Engineer: The target is a bacterial thioredoxin-like fold domain-containing protein.

Target sequence: MEIKVLGPGCAKCKEAEKVVLEAVTESGVDATVEKVADFQQIASFGVFSTPAVVINGEVKVVGKVPSKTDVLSWLK

Starting nanobody: QLQLVESGGGLVQAGGSMRLSCAASGTIYFYIMGWHRQAPGKQRELVAKILGERTTYDDSVKGRFTISRDNTKNTVYLQMNSLKVEDTAVYYCAAREILRGGPEYWGQGTQVTVSS

Here is the predicted structure of the unmutated complex.
């Protein structure tokens, strides 16, 4: 499972990263989490507002910090 | 920088039990923690790993070894039961962040010798 947190490192982007890391840790899912900060790469996902979360190539949320509950539901 | 210190190794008779400990210098919460071993003349191999409450074991140790963690003490354990001579190796504690691109950390190793 591949998880990407898209964002240039703003406060909300860092918060989203932490929520994703917490959810992965709690679930124990064998996943890789990658930060993507390059604007051209972020745009290549069709994303123009950050933070965003992409799981296995599918955009799950754009422009807001997801809840841990939402992330846990996406890892199932 | 995370530092890992193993303890608990030594000499034990086949069929016996031993518990290894790995004390970390900081929080291990966001880390995949693991035990690896290296027998003389062999490559280092994964024995067990843990993330959260999910554990994974090499087939050669399933049912005999148990990995556990205590996040309040930042410590990981390996309970080894029904030890075999083939389990003789240097055992290493390892930590890897779940965030890709983070460094891996390794302890210095502790020798486990199983006599017949």
């Amino acid at each position: 499972m591949e998880i990407k947190v898209l964002g240039p490192g703003c406060a909300k982007c860092k918060e989203a990263e932490k929520v994703v890391l917490e959810a992965v840790t709690e679930s124990g899912v064998d996943a890789t989490v990658e930060k993507v900060a390059d604007f051209q790469q972020i745009a290549s996902f069709g994303v123009f507002s950050t933070p965003a979360v992409v799981i296995n190539g599918e955009v799950k949320v754009v422009g807001k910090v997801p809840s841990k509950t939402d992330v846990l539901s996406w890892l199932k | 920088q995370l530092q890992l210190v193993e303890s608990g190794g030594g000499l034990v008779q086949a069929g016996g039990s031993m518990r290894l400990s790995c004390a970390a210098s900081g929080t291990i919460y966001f880390y995949i923690m693991g035990w690896h071993r290296q027998a003389p003349g062999k490559q280092r191999e994964l024995v067990a790993k843990i993330l959260g409450e999910r554990t994974t074991y090499d087939d050669s140790v399933k049912g005999r070894f148990t990995i556990s963690r205590d996040n309040t003490k930042n410590t990981v354990y390996l309970q080894m039961n029904s030890l075999k001579v083939e389990d003789t190796a240097v055992y290493y504690c390892a930590a890897r962040e779940i965030l890709r691109g983070g460094p891996e950390y390794w302890g210095q190793g502790t020798q486990v010798t199983v006599s017949s």

Analyst: None of these binders has been made or tested; all structures and binding effects are predictions.

Engineer: Do E97S and R100K, numbered sequentially along the nanobody, strengthen binding?

Analyst: Yes, predicted binding strengthens, and this becomes the baseline. In the binder's CDR3 loop, Lys100 keeps arginine's backbone hydrogen bond with target Val33 and salt bridge with Glu34, and adds packing against target Thr32 and Glu34. Binder Leu99 also reaches target Leu21. Position 97 makes no lasting contact either way, but neither mutation can take sole credit.

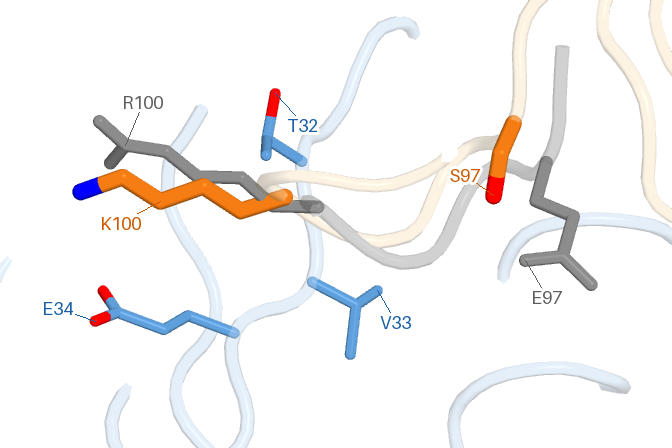
R100K and E97S with target Thr32, Val33 and Glu34, showing old side chains in gray, new ones in orange and target residues in blue. Only one of the repeated predictions is pictured each time, with dashes for its possible hydrogen bonds; the text goes by what most predictions agree on, which may be fewer bonds.

Engineer: Say whether K49Y with K100E raises binding.

Analyst: It doesn't; predicted binding falls sharply, with no reliable placement on the target. Binder Lys49 grazes target Asp30, and Lys100 pairs with target Glu34. Removing both positive charges and adding a negative one probably suits these acids poorly.

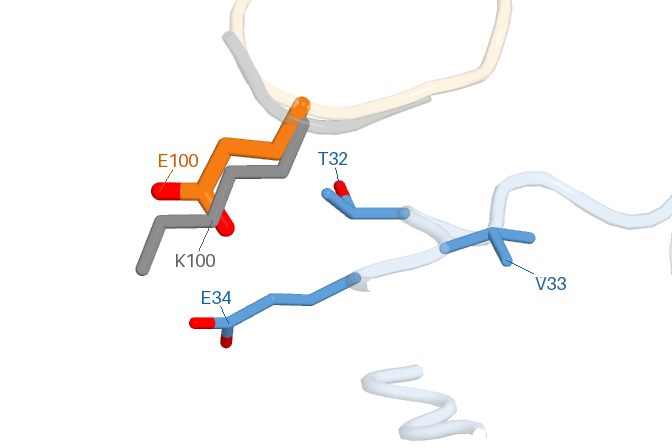
K100E with target Thr32, Val33 and Glu34.

Engineer: Might the F30N, K49R and R96K variant bind more poorly?

Analyst: Yes, poorer binding is expected. Phe30 in CDR1 covers Leu21, Glu22 and Thr25 on the target helix, whereas asparagine only brushes Thr25. That loss plausibly outweighs new helix contacts from binder Tyr29 and Gly52. The other mutations may contribute, and neither new side chain holds a contact.

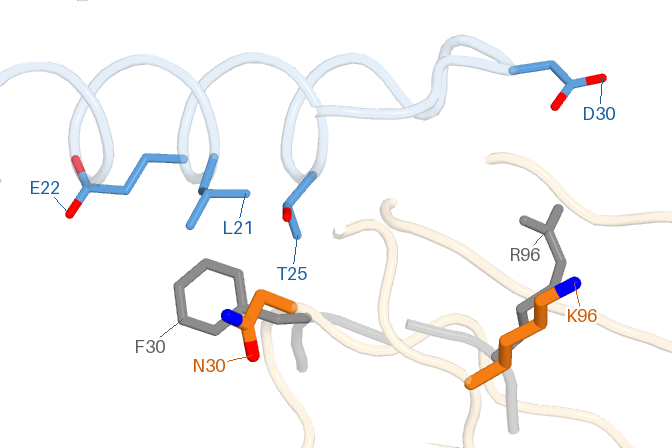
F30N and R96K with target Leu21, Glu22, Thr25 and Asp30.

Engineer: Would K49H and R54T disrupt binding?

Analyst: No, modelled binding looks undisturbed, and the baseline stays. In CDR2, Thr54 keeps the packing against target Gly28 and adds a hydrogen bond to the backbone of target Ser27, while His49 loses a faint touch on target Asp30. An extra hydrogen bond need not bring a net gain.

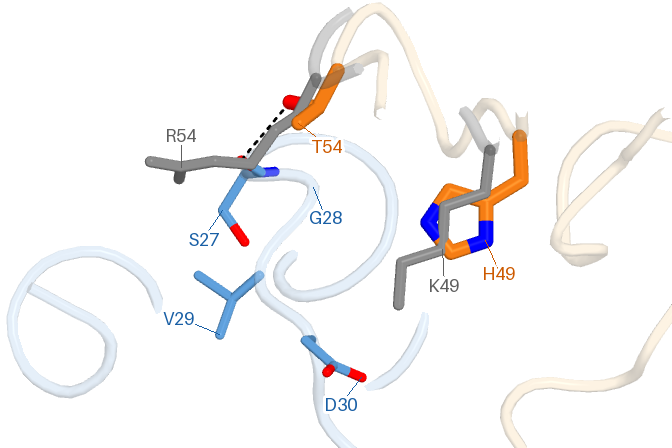
R54T and K49H with target Ser27, Gly28, Val29 and Asp30.

Engineer: With P103G, does the binder become less sticky?

Analyst: No, it is predicted to become far stickier, and the mutation is kept. Neither residue holds a target contact, but binder Arg96 gains a salt bridge with target Asp30, while Leu99 leaves target Leu21. Replacing rigid proline with flexible glycine may let CDR3 settle more favorably.

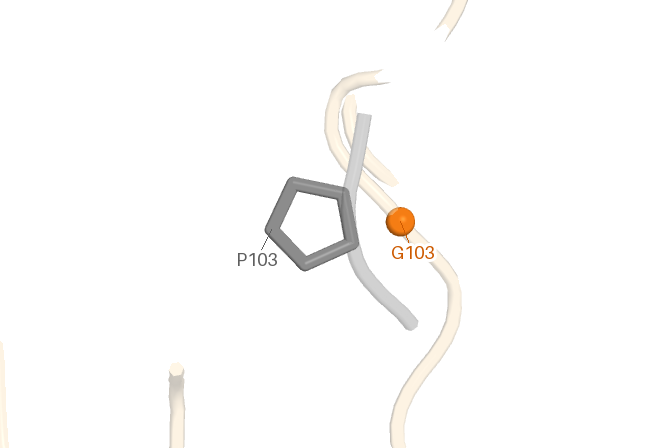
P103G, with no target residue near enough to draw.

Engineer: Does binding get worse or better with G52K and L99M?

Analyst: Much worse, most likely, as no dependable complex is predicted. Binder Gly52 sits close to target Thr25, where lysine may not fit, and methionine may disturb Leu99's packing against target Val33. This round cannot separate the two.

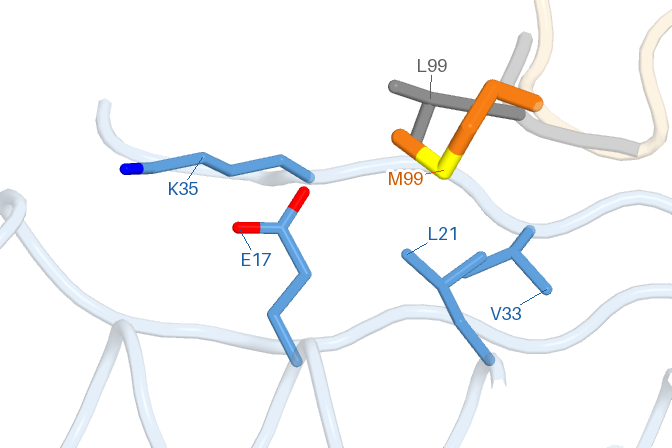
L99M with target Glu17, Leu21, Val33 and Lys35.

Engineer: Does F30V alone strengthen binding?

Analyst: No, computed binding gets far weaker. Valine keeps target Leu21 but loses Glu22 and Thr25, and binder Leu99's return to Leu21 does not compensate. Being hydrophobic seems insufficient here without the ring's reach across the helix.

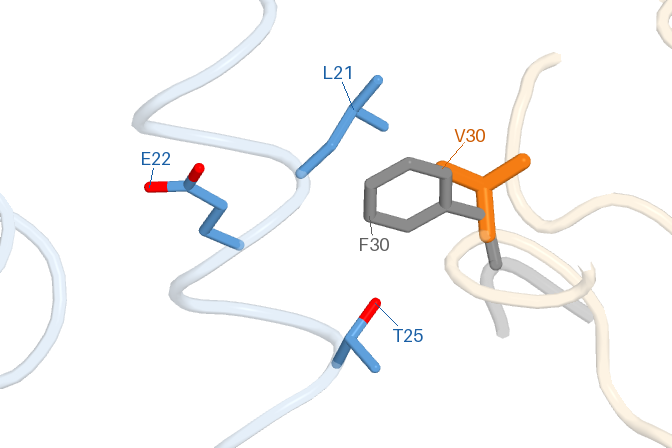
F30V with target Leu21, Glu22 and Thr25.

Engineer: Say whether Y29F, L51E and L99I raise binding.

Analyst: They don't; the prediction is much worse and offers no trustworthy pose. In the baseline, Tyr29 rests on target Thr25, Leu51 on target Thr25 and Gly28, and Leu99 on target Val33. Burying a charge in place of Leu51 is a likely cost, though it isn't isolated.

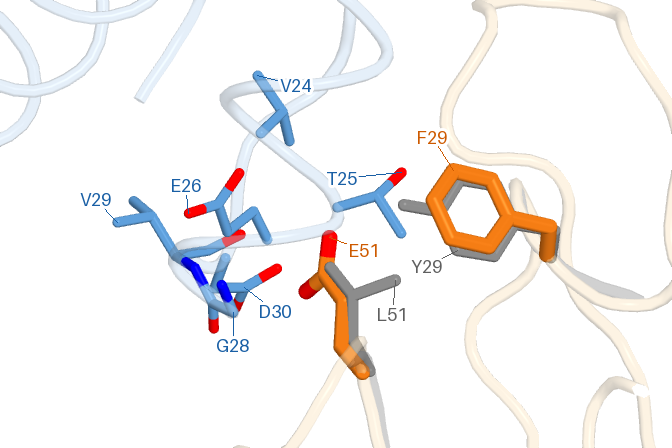
L51E and Y29F with target Val24, Thr25, Glu26, Gly28 and Asp30.

Engineer: Might E53R bind more poorly?

Analyst: No; predicted binding is similar, so the baseline stands. Neither side chain engages the target steadily, which may be why this CDR2 position tolerates a charge reversal.

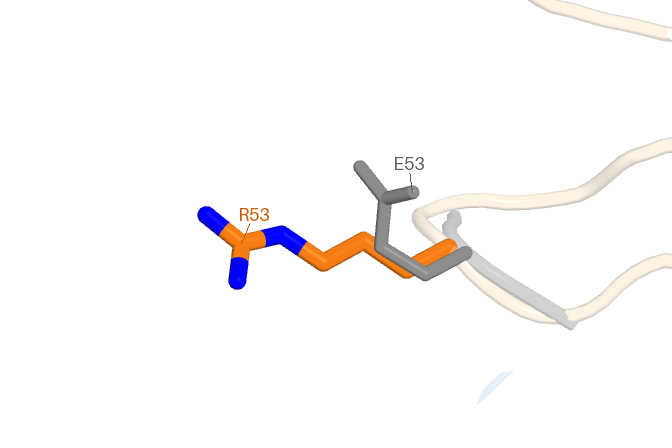
E53R, with no target residue within drawing range.

Engineer: Would T56D disrupt binding?

Analyst: No, computed binding looks undisturbed, and the baseline is unchanged. Binder position 56 has no stable contact before or after. Leu99 picks up packing against target Lys35, without evident benefit.

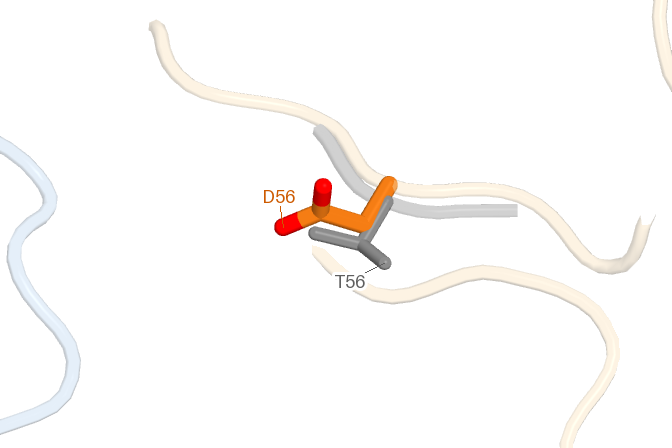
T56D, with no target residue close enough to show.

Engineer: With I32V, T55A and T56D together, does the binder become less sticky?

Analyst: No, it is predicted to be stickier, and all three enter the baseline. Binder Ile32 only grazes target Asp30, and none of the new residues holds a contact, so contacts don't explain the gain. Since T56D alone is neutral, the benefit presumably involves one or both of the others.

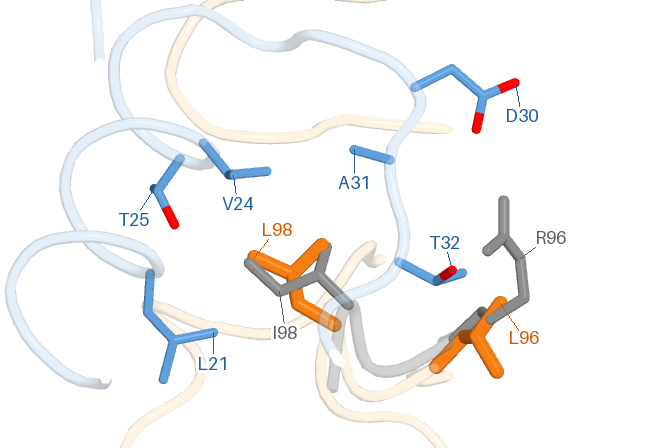
I32V with target Asp30.

Engineer: Does binding get worse or better with R96L and I98L?

Analyst: That round belongs before the I32V, T55A and T56D round, and against that earlier baseline, predicted binding is worse, so neither mutation is kept. Leu98 retains isoleucine's packing against target Leu21 and Val24 and its backbone bond with Val33, and binder Leu99 regains Leu21. However, target Asp30 loses its salt bridges with both binder Arg96 and Lys49, which is the likelier cost.

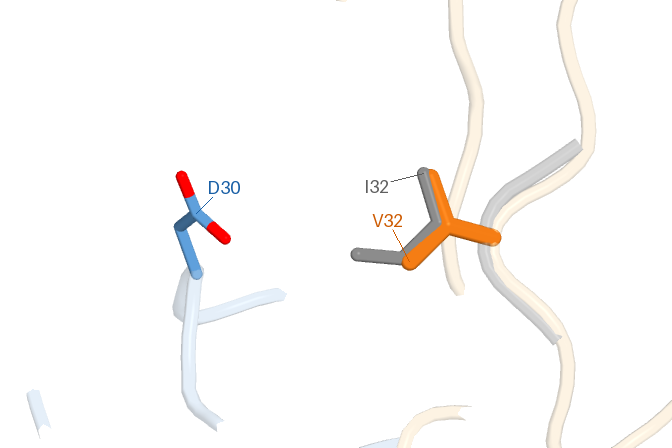
I32V with target Asp30.

Engineer: On the baseline carrying Val32, Ala55 and Asp56, does F30L strengthen binding?

Analyst: No, predicted binding gets weaker. Leucine holds target Leu21 but loses Glu22. Binder Tyr29 gains a hydrogen bond to target Thr25, while Leu99 comes off target Val33. Again, a smaller side chain seems unable to replace the ring.

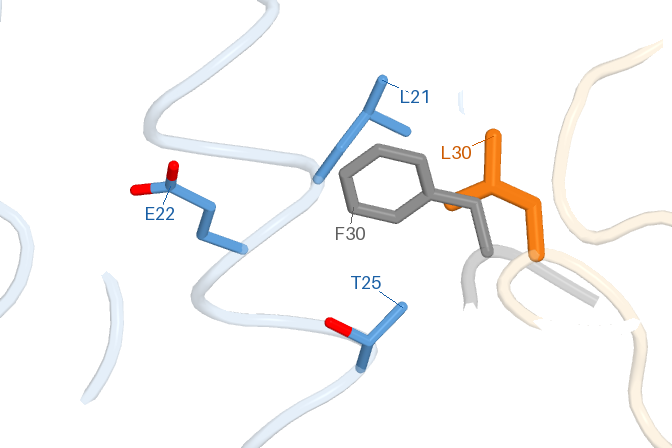
F30L with target Leu21, Glu22 and Thr25.

Engineer: Say whether I98V raises binding.

Analyst: It doesn't; it lowers modelled binding. Valine keeps target Val24 and the backbone bond with Val33, and now packs against Val33, but no longer reaches Leu21. Binder Leu51 also loses target Val24. Isoleucine's extra carbon apparently helps fill the space between helix and strand.

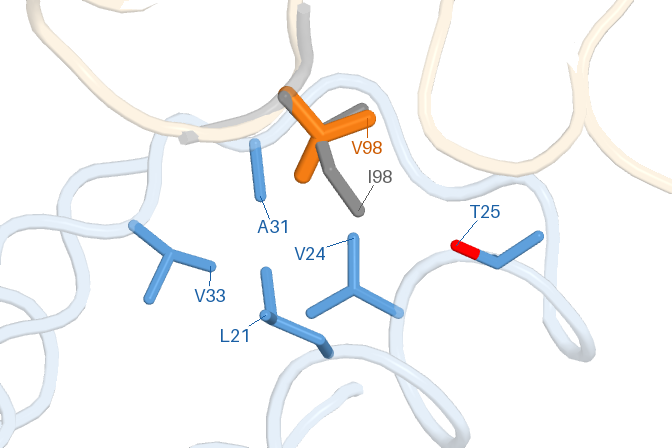
I98V with target Leu21, Val24, Thr25, Ala31 and Val33.

Engineer: Might I98V, L99W and K100P together bind more poorly?

Analyst: Yes, far poorer binding is expected, with no convincing pose. This stretch of CDR3 normally lies along the target strand. Proline lacks both a backbone hydrogen to donate to target Val33 and a charge for Glu34. Tryptophan may crowd the strand, and I98V is unfavorable by itself.

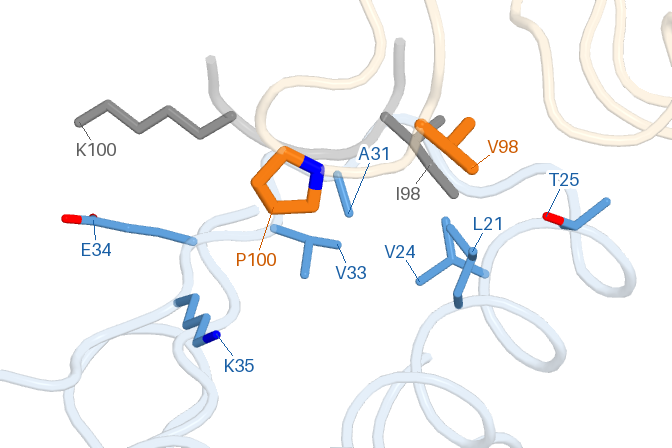
I98V and K100P with target Leu21, Val24, Val33, Glu34 and Lys35.

Engineer: Would L51R, I98V and K100R disrupt binding?

Analyst: Yes, predicted binding is badly disrupted, leaving the pose uncertain. Binder Leu51 lies against target Val24, Thr25 and Gly28, a patch probably ill suited to a long, charged side chain. Arginine at 100 fits in the starting design, so suspicion falls mainly on L51R combined with I98V.

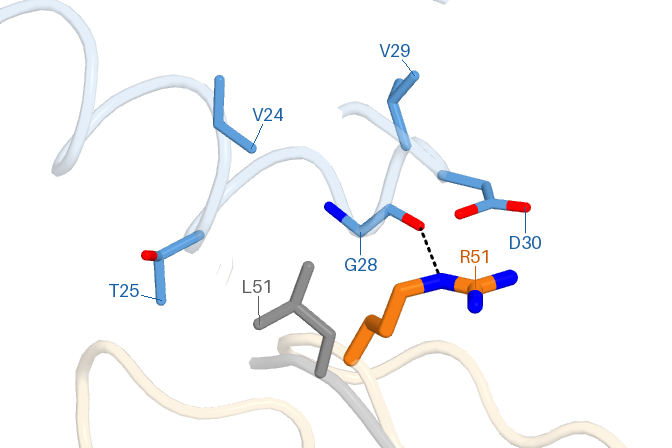
L51R with target Val24, Thr25, Gly28, Val29 and Asp30.

Engineer: With V32T and A55T, does the binder become less sticky?

Analyst: Yes, less sticky by prediction. Neither position holds a target contact before or after, though binder Leu51 loses target Val24. These more polar residues may shift the loops indirectly.

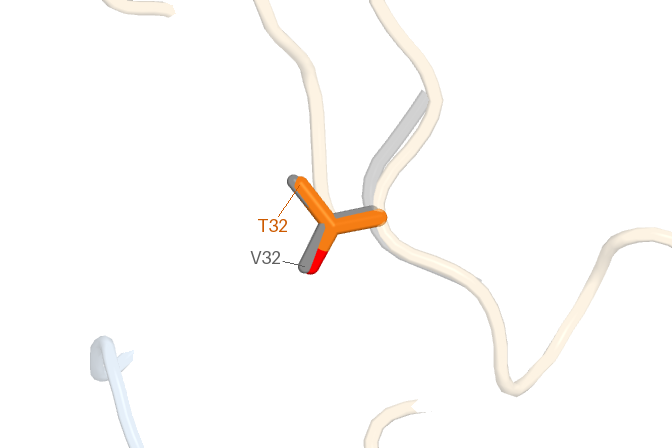
V32T, with no target residue near enough to draw.

Engineer: Does binding get worse or better with Y29A, I98W and K100D?

Analyst: Far worse, most likely; no credible complex is predicted. Alanine removes the ring resting on target Thr25, tryptophan may overfill the space by target Leu21 and Val24, and aspartate would face the like charge of target Glu34. Any of these could contribute.

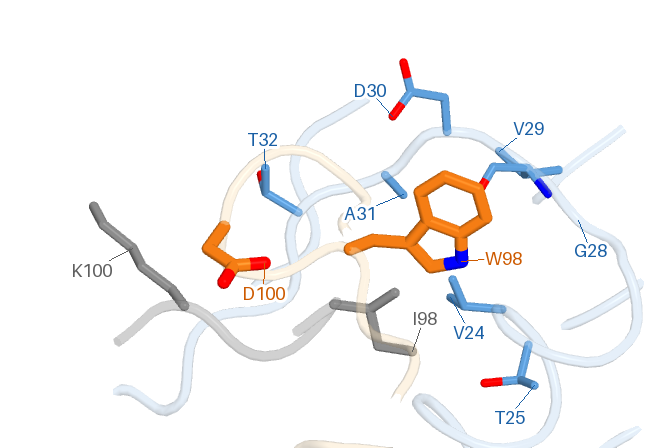
I98W and K100D with target Val24, Thr25, Asp30, Ala31 and Thr32.

Engineer: Do F30Y, R54Y and L99N strengthen binding?

Analyst: No, computed binding gets far weaker, without a reliable pose. The mutations alter the binder's packing against target Leu21 and Glu22, Gly28, and Val33 respectively. Polar groups at 30 and 99 may be costly to bury, but the blame cannot be assigned.

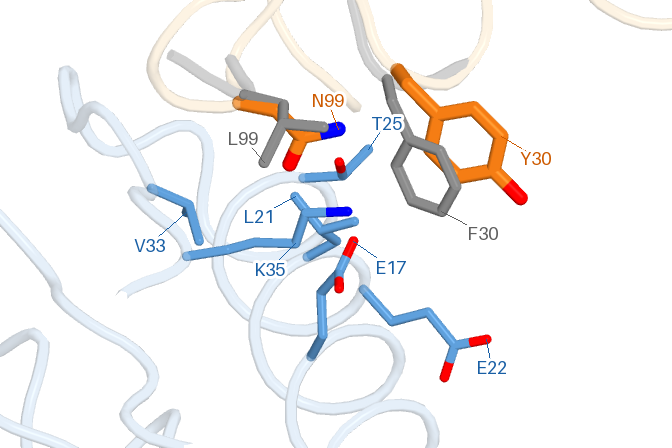
F30Y and L99N laid onto the earlier design's pose, with target Leu21, Glu22, Thr25, Val33 and Lys35.

Engineer: Which design is best overall?

Analyst: The one carrying I32V, T55A, T56D, E97S, R100K and P103G. It is predicted to bind far better than the start, with a confidently modelled interface.

Final sequence: QLQLVESGGGLVQAGGSMRLSCAASGTIYFYVMGWHRQAPGKQRELVAKILGERADYDDSVKGRFTISRDNTKNTVYLQMNSLKVEDTAVYYCAARSILKGGGEYWGQGTQVTVSS

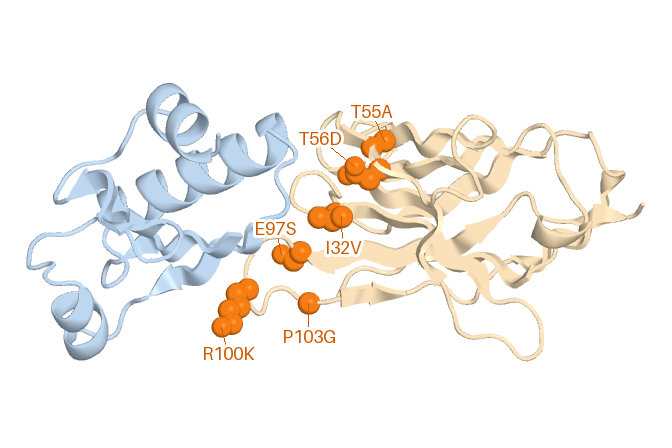
The final complex, with the target pale blue, the binder pale orange and side chains that differ from the start as orange spheres.

Engineer: What does this target want from a binder?

Analyst: The predictions favor well-fitted hydrophobic side chains against the target helix: binder Phe30 on Leu21 and Glu22, binder Ile98 on Leu21 and Val24, and binder Tyr29 and Leu51 around Thr25. Along the strand, they favor backbone bonds from binder positions 98 and 100 to target Val33, with Leu99 packing alongside. Positive charges complete the site, with binder Lys49 and Arg96 meeting target Asp30, and Lys100 meeting target Glu34. Away from the contacts, glycine at binder position 103 is strongly preferred to proline.

They disfavor shrinking binder Phe30 or Ile98. On the less certain evidence of combined mutations, they also argue against charge at 51, losing Arg96, bulky residues at 98 or 99, and an acid or proline at 100.